The binder covers a strand-rich face of a Peptidase A2 domain-containing protein from Acidobacteriota. The strands offer backbone groups along with a patch of hydrophobic side chains. Acidic and basic residues lie around that patch, and the loops beside it supply further contacts. A good partner therefore has to bury greasy surface, satisfy exposed backbone and match charge, all at once. The starting design is a small helical protein of 94 residues. Everything reported here, shapes and binding outcomes alike, comes from computation and not from experiment.

Target sequence: MSFQLNFDSLVNYDAGQPGITLDVSLRLVRDTVGCEAKVDTGSTFSIFGRKVGEDLGLTIEDGLKRTVSTVTGNFVVYLHEVTLIVAGFELDALVGFAADESFRRHVLGRRGFLDQSVVGLVDYEGRLYLSRYIPEMSGARPIRSQSQD

Starting binder sequence: MPGFRLNEPGKELSPEDQEELLEDIRQHPEEYAEIMEAMEKQPYFVGPALYELYGIPREDAPAVKAYLQELFKDPEFRAALRAAAEAARRARAQ

Structure prediction before any mutation:
């Protein structure tokens, strides 16, 4: 038995670089900011530098404060809702902006990017295939998922 | 062109869903107080936080958002929610 996935978009990236990066735009109302972000399946959220959020017109500390733990220490992010524009698709997403101005490494994570995507990688050829993922769900359901806590 | 359900016009919650939501607020006052403050501070709150952080089903998020926005207009409800969240925070610190 074989499996097939269909993709609407193809992005070519430089497979010689240490990370797999995509061009990303963030939009809030009329403001749009473009950057590069690394695809990071190990990150719960997409995280961007503080300046990106400020250029969108956000007051960073008005977001939901969270601490991200890494092997090198902890850093603080503030979660905000934006539109992510990646590979021609628009995704409503919860993303983090780092509190520290020195944070400059942008990542695309699981919630708000990967969990709204179908992703195919052919890394030897530097190809990343993408489609939006829209789950087909219907019927009455509990307001909250049964797996919380 | 298909859109995400988050961008669909909000549906009204059924009376049963409203009661489930009110019960969920009673059981999770700290989370809903956090949502309330985010909605006050972030004028373009669209709703991904509801399903990405708080476990509200994605297709229900627009209707839940709309209902919460109406509930949070009531200053007595806001005060009661803040008090319940403070009480829950103190209980966890024990």
């Amino acid at each position: 038995m074989s499996f097939q996935l269909n993709f609407d978009s193809l992005v070519n990236y430089d497979a010689g670089q240490p990370g797999i990066t995509l061009d990303v735009s963030l939009r809030l109302v009329r403001d749009t900011v473009g950057c590069e972000a690394k695809v990071d399946t190990g990150s719960t959220f997409s995280i961007f530098g503080r300046k990106v959020g400020e250029d969108l017109g956000l007051t960073i500390e008005d977001g939901l404060k969270r601490t991200v733990s890494t092997v090198t220490g902890n850093f603080v992010v503030y979660l905000h809702e934006v539109t992510l524009i990646v590979a021609g698709f628009e995704l409503d997403a919860l993303v983090g902006f780092a509190a520290d101005e020195s944070f400059r490494r942008h990542v695309l994570g699981r919630r708000g990017f990967l969990d709204q995507s179908v992703v195919g990688l052919v890394d030897y050829e530097g190809r990343l295939y993408l489609s939006r993922y829209i789950p087909e769900m219907s019927g009455a359901r509990p307001i909250r998922s049964q797996s919380q806590d | 062109m298909p859109g995400f359900r988050l961008n669909e016009p909000g549906k009204e919650l059924s009376p049963e869903d409203q009661e489930e939501l009110l019960e969920d607020i009673r059981q999770h006052p700290e989370e809903y107080a956090e949502i309330m403050e985010a909605m006050e501070k972030q004028p373009y709150f669209v709703g991904p936080a509801l399903y990405e952080l708080y476990g509200i089903p994605r297709e229900d998020a627009p209707a839940v958002k709309a209902y919460l926005q109406e509930l949070f207009k009531d200053p007595e409800f806001r005060a009661a929610l803040r008090a319940a969240a403070e009480a829950a925070r103190r209980a966890r610190a024990q």

At the outset, helix 1 and helix 2 of the binder reach the target's Ile143 and Arg144, and binder Glu34 pairs with target Arg66. The loop between helices 2 and 3 (binder Tyr44 to Gly47) runs beside target Glu81. Helix 3 follows, with binder Leu53 set among target Phe45, Leu79 and Leu94. Helix 4 carries binder Arg58 and Glu59 towards target Gln116 and Arg141. Each step below is compared with the incumbent, the best design so far.

## Step 1: Y44R/V46I

Per the model, Y44R/V46I probably boosts affinity for the target, and the double change becomes the incumbent. Both residues sit in the binder loop before helix 3. Tyr44 packs against target Leu28 and Val29. Arg44 keeps the Leu28 contact, hydrogen-bonds to target Thr83 and forms a salt bridge with target Asp92. At position 46 the backbone hydrogen bond to target Glu81 persists, and the larger Ile46 also packs on Glu81 and Asp92. The new positive charge opposite Asp92 is a likely contributor, but the pose shifts too and the two changes are not separated.

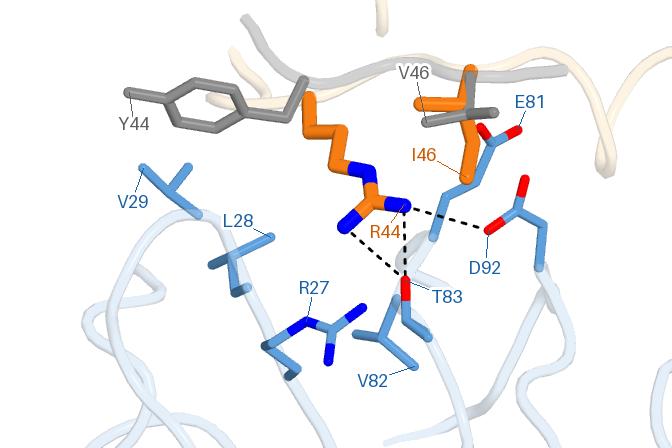
Close-up of Y44R/V46I with target residues Leu28, Thr83, Glu81 and Asp92 among those drawn; the old side chains are gray, the new ones orange and the target's residues blue. These views use one predicted model apiece and draw its polar contacts as dashes; some don't hold up in repeat predictions, and the text doesn't count them.

## Step 2: D17E/I46S

The modeled complex suggests that D17E/I46S, versus the incumbent, greatly loosens binding to the target; the incumbent stays. Asp17, in binder helix 1, forms a salt bridge with target Arg144, whereas Glu17 makes only marginal contact with target Ile143. In the loop, Ser46 keeps the backbone hydrogen bond to target Glu81 but loses the packing of Ile46 on Glu81 and Asp92. Binder Glu20 also gives up its salt bridge with Arg144 as the pose moves. Serine is small and polar, so lost packing may be part of the cause, though the pair cannot be split.

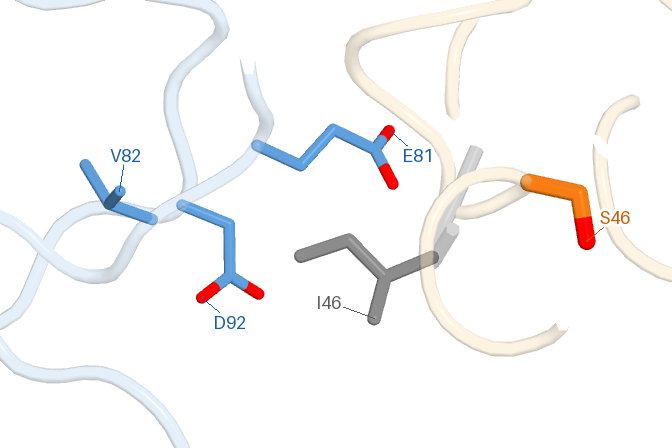
Close-up of I46S, from the double change D17E/I46S, beside target residues Glu81, Val82 and Asp92.

## Step 3: G47K

Predicted affinity of the binder for the target following G47K, with the incumbent as reference, decreases sharply, and the incumbent is kept. Gly47 closes the binder loop just before helix 3, and its backbone hydrogen-bonds to target Glu81. Lys47 retains that bond, so the loss lies elsewhere. The pose shifts: binder Phe45 and Pro48 no longer pack on Glu81, while Phe45 moves onto target Leu28 and binder Ala49 onto Glu81. Lysine's charge should suit Glu81, so the likelier problem is bulk where glycine has no side chain.

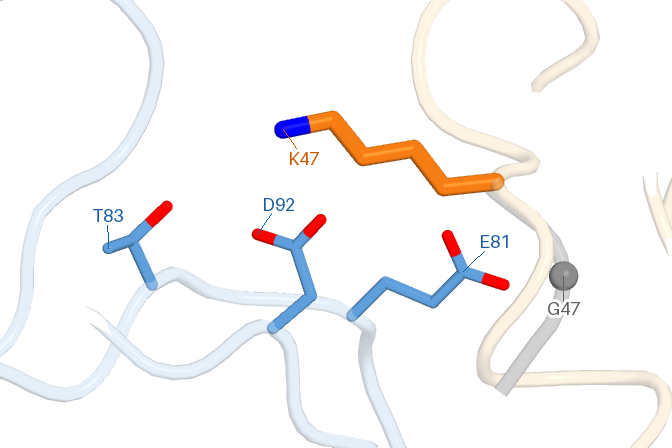
Close-up of G47K beside target residues Glu81, Thr83 and Asp92.

## Step 4: P9I/D60P

Note re P9I/D60P: the prediction is that it severely weakens affinity for the target, so the incumbent is retained. In the incumbent, both positions meet target Arg141. Pro9, in a loop near the start of the binder, packs on it, and Asp60, in helix 4, forms a salt bridge with it. The model gives no trustworthy placement for the changed binder, so no new contacts can be described. Proline carries no charge to pair with Arg141, which may matter, but the contribution of each change stays unknown.

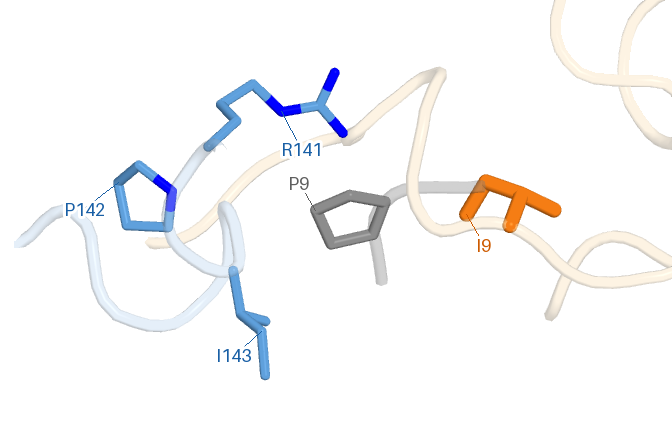
Close-up of P9I, from the double change P9I/D60P, laid onto the earlier pose near target residues Arg141, Pro142 and Ile143.

## Step 5: F45H

The binder with F45H should bind the target far less avidly than the incumbent, which therefore remains in place. Phe45 lies in the binder loop and packs on target Glu81; His45 finds no lasting contact. The disturbance spreads through a shifted pose. Binder Ile46 loses its backbone hydrogen bond to Glu81, Pro48 loses its packing there, and Glu20 lets go of target Arg144. New contacts from binder Arg5 and Ala49 do not make up for this in the prediction. Histidine's ring is smaller and more polar than phenylalanine's, which probably makes it a poorer anchor.

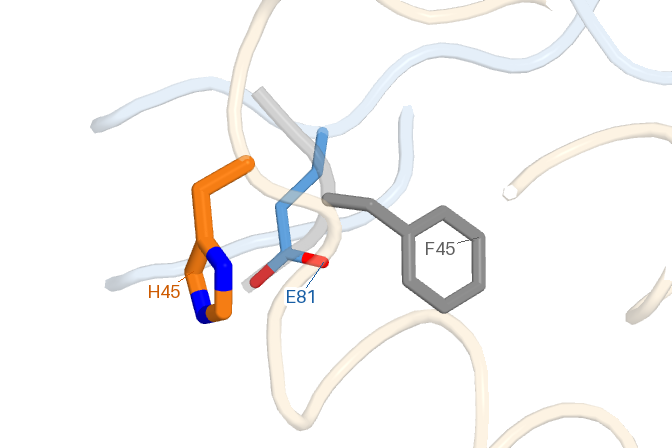
Close-up of F45H beside target residue Glu81.

## Step 6: L53I/R58H

Per the model, L53I/R58H probably lowers affinity for the target, and the incumbent is unchanged. Leu53, in binder helix 3, packs on target Phe45, Leu79 and Leu94; Ile53 keeps the first and last but loses Leu79. On helix 4, Arg58 only grazes target Asp115 and Gln116, while His58 packs on target Pro135. Binder Glu20 also loses its salt bridge with target Arg144. Isoleucine is as greasy as leucine but branches differently, so a poorer fit in the hydrophobic patch is plausible. The two changes were made together, so neither can be blamed alone.

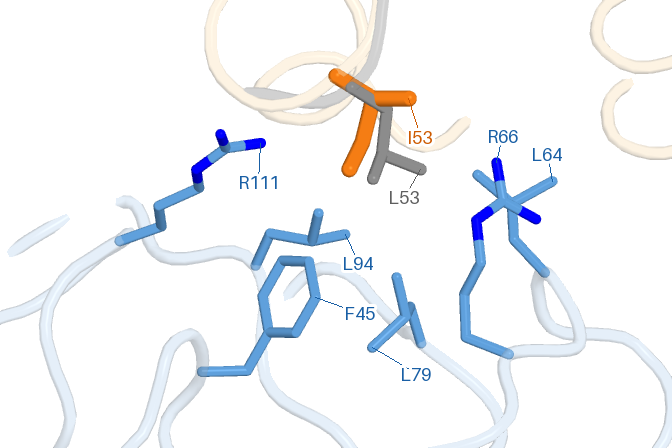
Close-up of L53I, from the double change L53I/R58H, with target residues Phe45, Leu79 and Leu94 among those drawn.

## Step 7: P48T

The modeled complex suggests that P48T, versus the incumbent, tightens binding to the target; the binder carrying it is the new incumbent. Position 48 opens helix 3 of the binder. Pro48 packs on target Glu81, Asp92 and Ala93. Thr48 packs on Glu81, Ala93 and Leu94 and adds a backbone hydrogen bond to Glu81. Nearby, the side chain of binder Arg44 gains hydrogen bonds to the backbone of target Glu81 and Val82. Two contacts disappear: Pro9 with target Arg141 and Glu20 with target Arg144. Proline's backbone nitrogen has no hydrogen and threonine's does, which probably helps explain the new backbone bond.

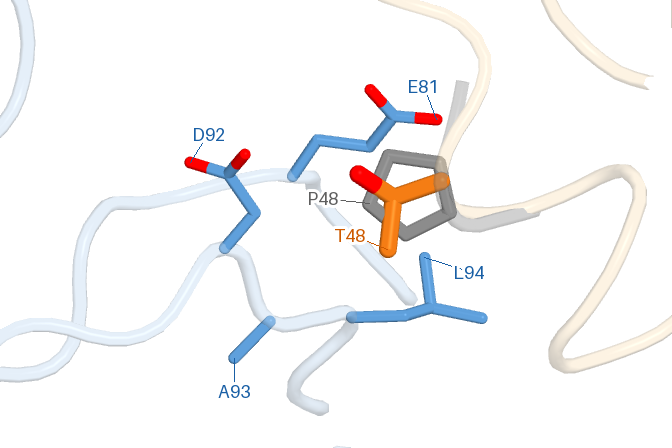
Close-up of P48T beside target residues Glu81, Asp92, Ala93 and Leu94.

## Step 8: E52Q

Predicted affinity of the binder for the target following E52Q, with the incumbent as reference, is maintained, so the change is not carried forward. Glu52, in binder helix 3, hydrogen-bonds to the backbone of target Gly112, packs on Leu94 and Arg111, and lies close to the like charge of target Asp115. Gln52 instead hydrogen-bonds to the backbone of target Asp92 and Leu94 and packs on Ala93. The binder's own backbone bond to Arg111 survives. Glutamine is similar in size and still polar, so one set of contacts appears to replace the other at little net cost.

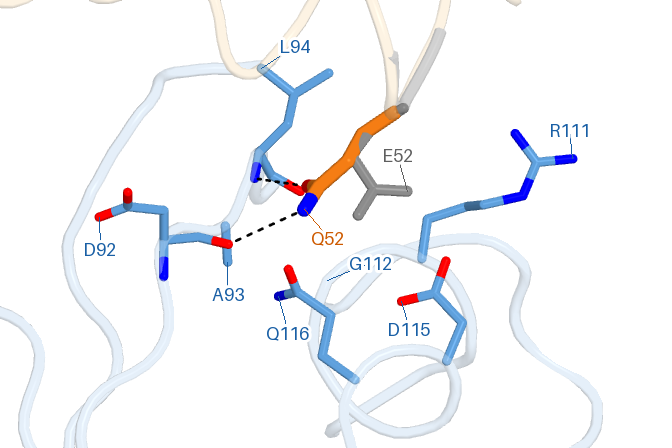
Close-up of E52Q with target residues Asp92, Leu94, Arg111, Gly112 and Asp115 among those drawn.

## Step 9: R58S

Note re R58S: it is predicted to weaken affinity for the target by a wide margin, and the incumbent stands. In the incumbent, Arg58 of binder helix 4 packs on target Ile134. Ser58 makes no stable contact with the target. Binder Arg44, in the distant loop, also loses its hydrogen bonds to the backbone of target Glu81 and Val82. Serine is probably too short to replace arginine's long side chain, but one packing contact hardly accounts for so large a drop, and the link to Arg44 is unexplained.

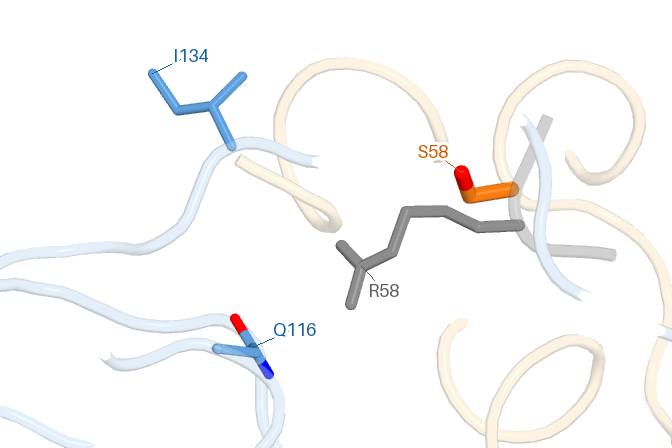
Close-up of R58S beside target residues Gln116 and Ile134.

## Step 10: E34V/L53D

The binder with E34V/L53D should bind the target far less avidly than the incumbent, which is kept. Glu34, in binder helix 2, packs on target Leu64 and forms a salt bridge with target Arg66. Leu53, in helix 3, now packs on target Phe45, Leu64, Arg66, Leu79 and Leu94. With both replaced, the model settles on no reliable pose, so the new side chains have no contacts to read. A charged aspartate among so many hydrophobic neighbors is a likely burden, although the valine at 34 also removes a charge that paired with Arg66.

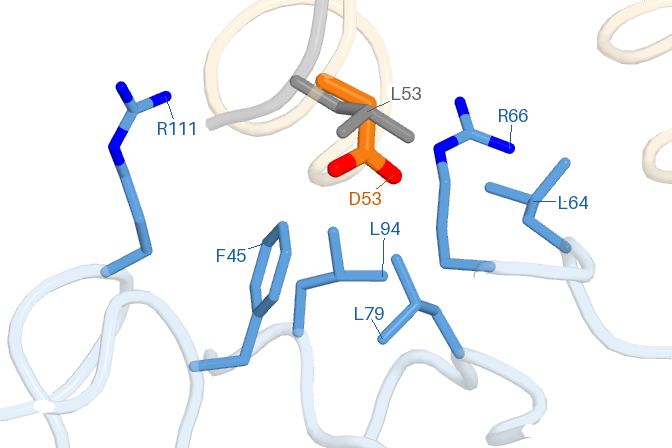
Close-up of L53D, from the double change E34V/L53D, laid onto the earlier pose with target residues Phe45, Leu64, Leu79 and Leu94 among those drawn.

## Step 11: I46R/L53Y

Per the model, I46R/L53Y probably lowers affinity for the target, and by a large amount; the incumbent holds. Arg46 keeps the backbone hydrogen bond to target Glu81 and gains a salt bridge with target Asp92, a partner that binder Arg44 already uses. Tyr53 hydrogen-bonds to target Arg66 but gives up Leu64 and Leu94. Around them, binder Glu34 loses its packing on Leu64, Pro43 on Leu58 and Arg44 on Leu28. Tyrosine is bulkier and more polar than leucine, so it may fit the greasy patch badly. The added polar contacts do not offset the loss.

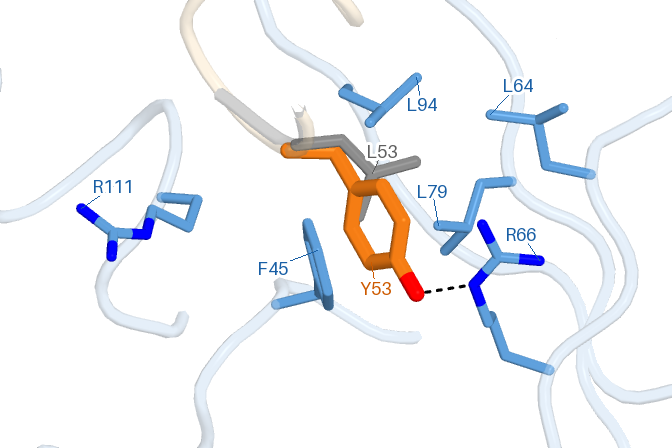
Close-up of L53Y, from the double change I46R/L53Y, with target residues Leu64, Arg66, Leu79 and Leu94 among those drawn.

## Step 12: R5K/E52L

The modeled complex suggests that R5K/E52L, versus the incumbent, loosens binding to the target, and the incumbent is retained. Position 5, in the binder's first loop, has no stable contact before or after. In helix 3, Leu52 packs on target Ala93 and Gly112 and keeps the backbone bond to Arg111, but the side-chain hydrogen bond of Glu52 to the backbone of Gly112 is gone. Binder Arg44 also loses its bonds to the backbone of target Glu81 and Val82. Leucine cannot hydrogen-bond through its side chain, a probable handicap here, though R5K is not ruled out.

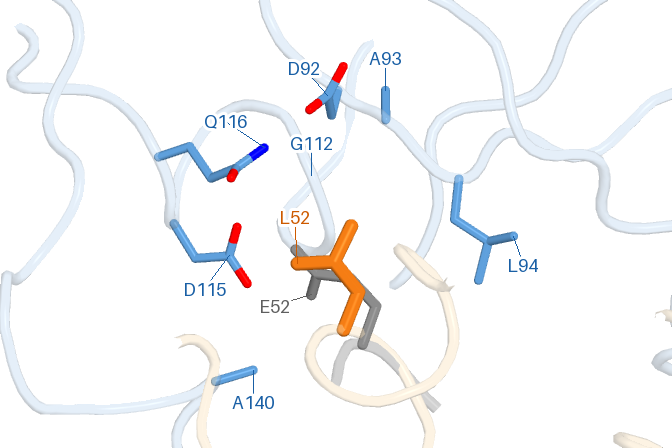
Close-up of E52L, from the double change R5K/E52L, with target residues Ala93, Leu94, Gly112 and Asp115 among those drawn.

## Step 13: F45L

Predicted affinity of the binder for the target following F45L, with the incumbent as reference, decreases markedly, and the incumbent remains. Phe45 packs on target Glu81 from the binder loop, while Leu45 hardly reaches it. The pose shifts, and the neighboring binder residues Lys41, Pro43 and Arg44 lose their packing on target Asp62, Leu58 and Leu28. Binder Gln42 gains a hydrogen bond to target His80. Leucine is hydrophobic but lacks an aromatic ring, so greasiness alone is probably not enough at this position.

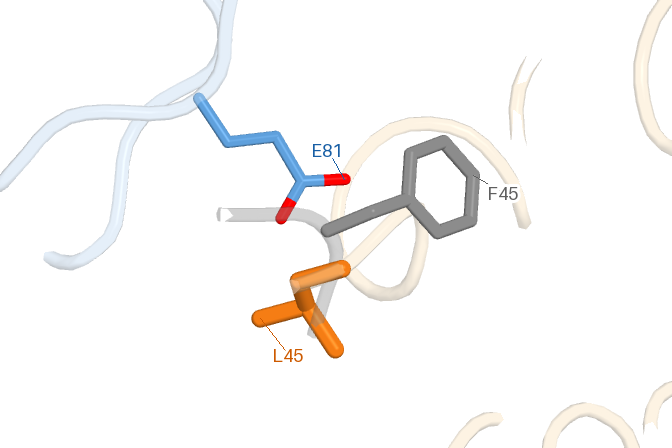
Close-up of F45L beside target residue Glu81.

## Step 14: E34W/A38V

Note re E34W/A38V: the model expects it to weaken affinity for the target strongly, leaving the incumbent as it was. Both positions lie on binder helix 2. Trp34 packs on target Leu64 and Arg66 and hydrogen-bonds to the backbone of Lys65, but the salt bridge from Glu34 to Arg66 is lost. Val38 packs on Leu64, which Ala38 only brushes. As the pose shifts, binder Lys41 and Pro43 leave target Asp62 and Leu58. Tryptophan has no negative charge to offer Arg66, a plausible weakness despite the extra packing.

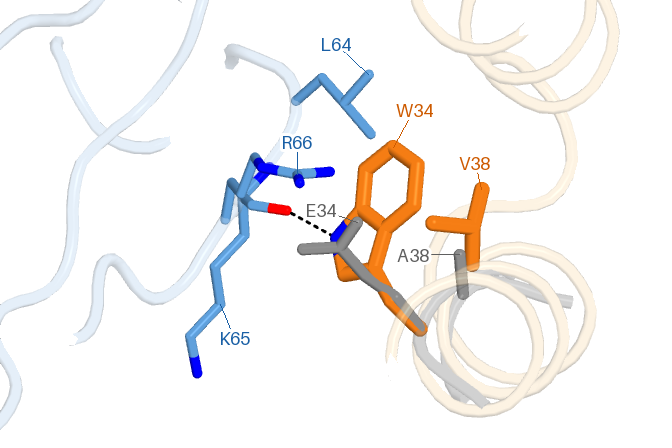
Close-up of E34W/A38V, with the old binder laid onto the new pose, beside target residues Leu64, Lys65 and Arg66.

## Step 15: Y54T

The binder with Y54T should bind the target much less avidly than the incumbent, which carries on unchanged. Tyr54 follows helix 3 of the binder and lightly touches target Leu64 and Arg66; Thr54 has no stable contact. Elsewhere, binder Pro43 loses target Leu58, and Arg44 loses its bonds to the backbone of Glu81 and Val82. Binder Glu52 gains a salt bridge with target Arg111. Threonine is much smaller and has no ring, but these contacts do not fully explain such a large predicted loss.

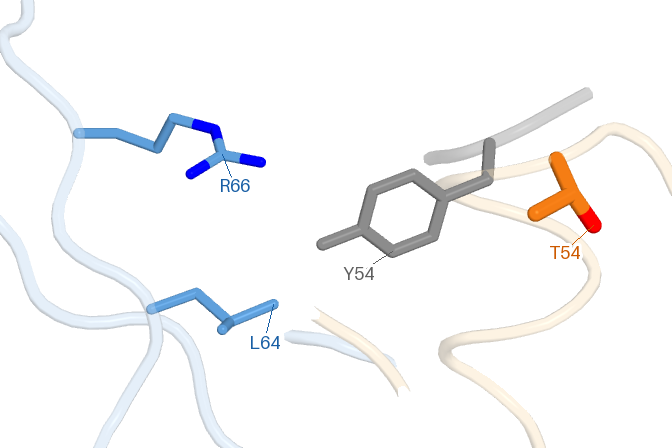
Close-up of Y54T beside target residues Leu64 and Arg66.

## Step 16: R5H/E34F

Per the model, R5H/E34F probably lowers affinity for the target to a large degree, so the incumbent is not replaced. Arg5 has no stable contact to lose. Glu34 packs on target Leu64 and holds Arg66 through a salt bridge. No dependable pose emerges for the changed binder, so its contacts cannot be compared. Phenylalanine is hydrophobic and uncharged, and the missing partner for Arg66 may be what hurts, but R5H came with it.

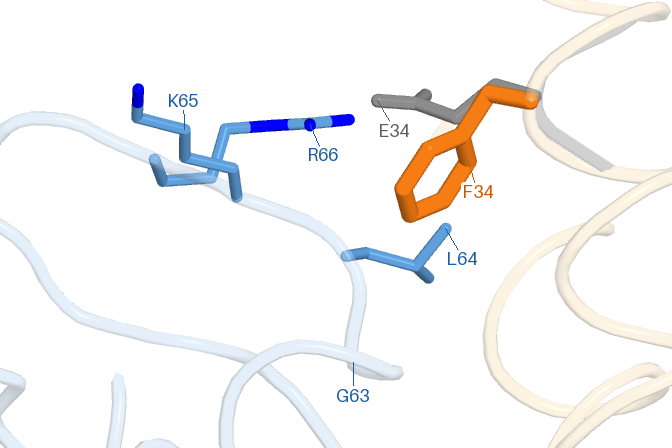
Close-up of E34F, from the double change R5H/E34F, laid onto the earlier pose beside target residues Gly63, Leu64, Lys65 and Arg66.

## The final design

The best design is the incumbent from step 7, which carries Y44R, V46I and P48T. It is predicted to bind far better than the starting binder.

Final binder sequence: MPGFRLNEPGKELSPEDQEELLEDIRQHPEEYAEIMEAMEKQPRFIGTALYELYGIPREDAPAVKAYLQELFKDPEFRAALRAAAEAARRARAQ

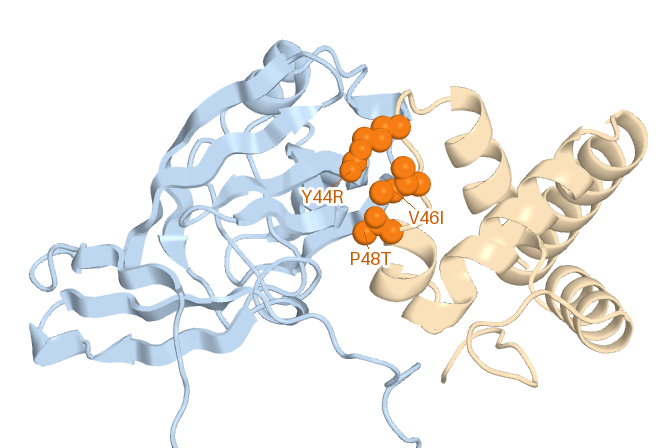
The whole final complex, target pale blue and binder pale orange, with the side chains that differ from the start shown as orange spheres.

## What this target wants from a binder

The predictions favor a binder whose loop and helix 3 run along target Glu81 to Leu94. At position 44 they favor a long, positive side chain near Asp92, although Arg44 arrived together with Ile46. Position 45 favors phenylalanine: histidine and leucine, each tried alone, fall far short. Position 47 favors glycine over lysine, and 48 threonine over proline.

Leu53 suits the patch formed by target Phe45, Leu64, Leu79 and Leu94. Isoleucine, aspartate and tyrosine all do worse there, each alongside another change. Glu34 suits Arg66, and none of its uncharged replacements helps, again only in pairs. Position 52 accepts glutamate or glutamine, while leucine looks poorer with its partner change. Arg58 and Tyr54 are worth keeping, even though their contacts look slight.

The salt bridge from binder Glu20 to target Arg144 seems dispensable, since it vanishes in the improved step 7. What the predictions advise against is bulk at 47, loss of the aromatic ring at 45, charge at 53 and loss of charge at 34, the last two with the doubt that paired changes leave.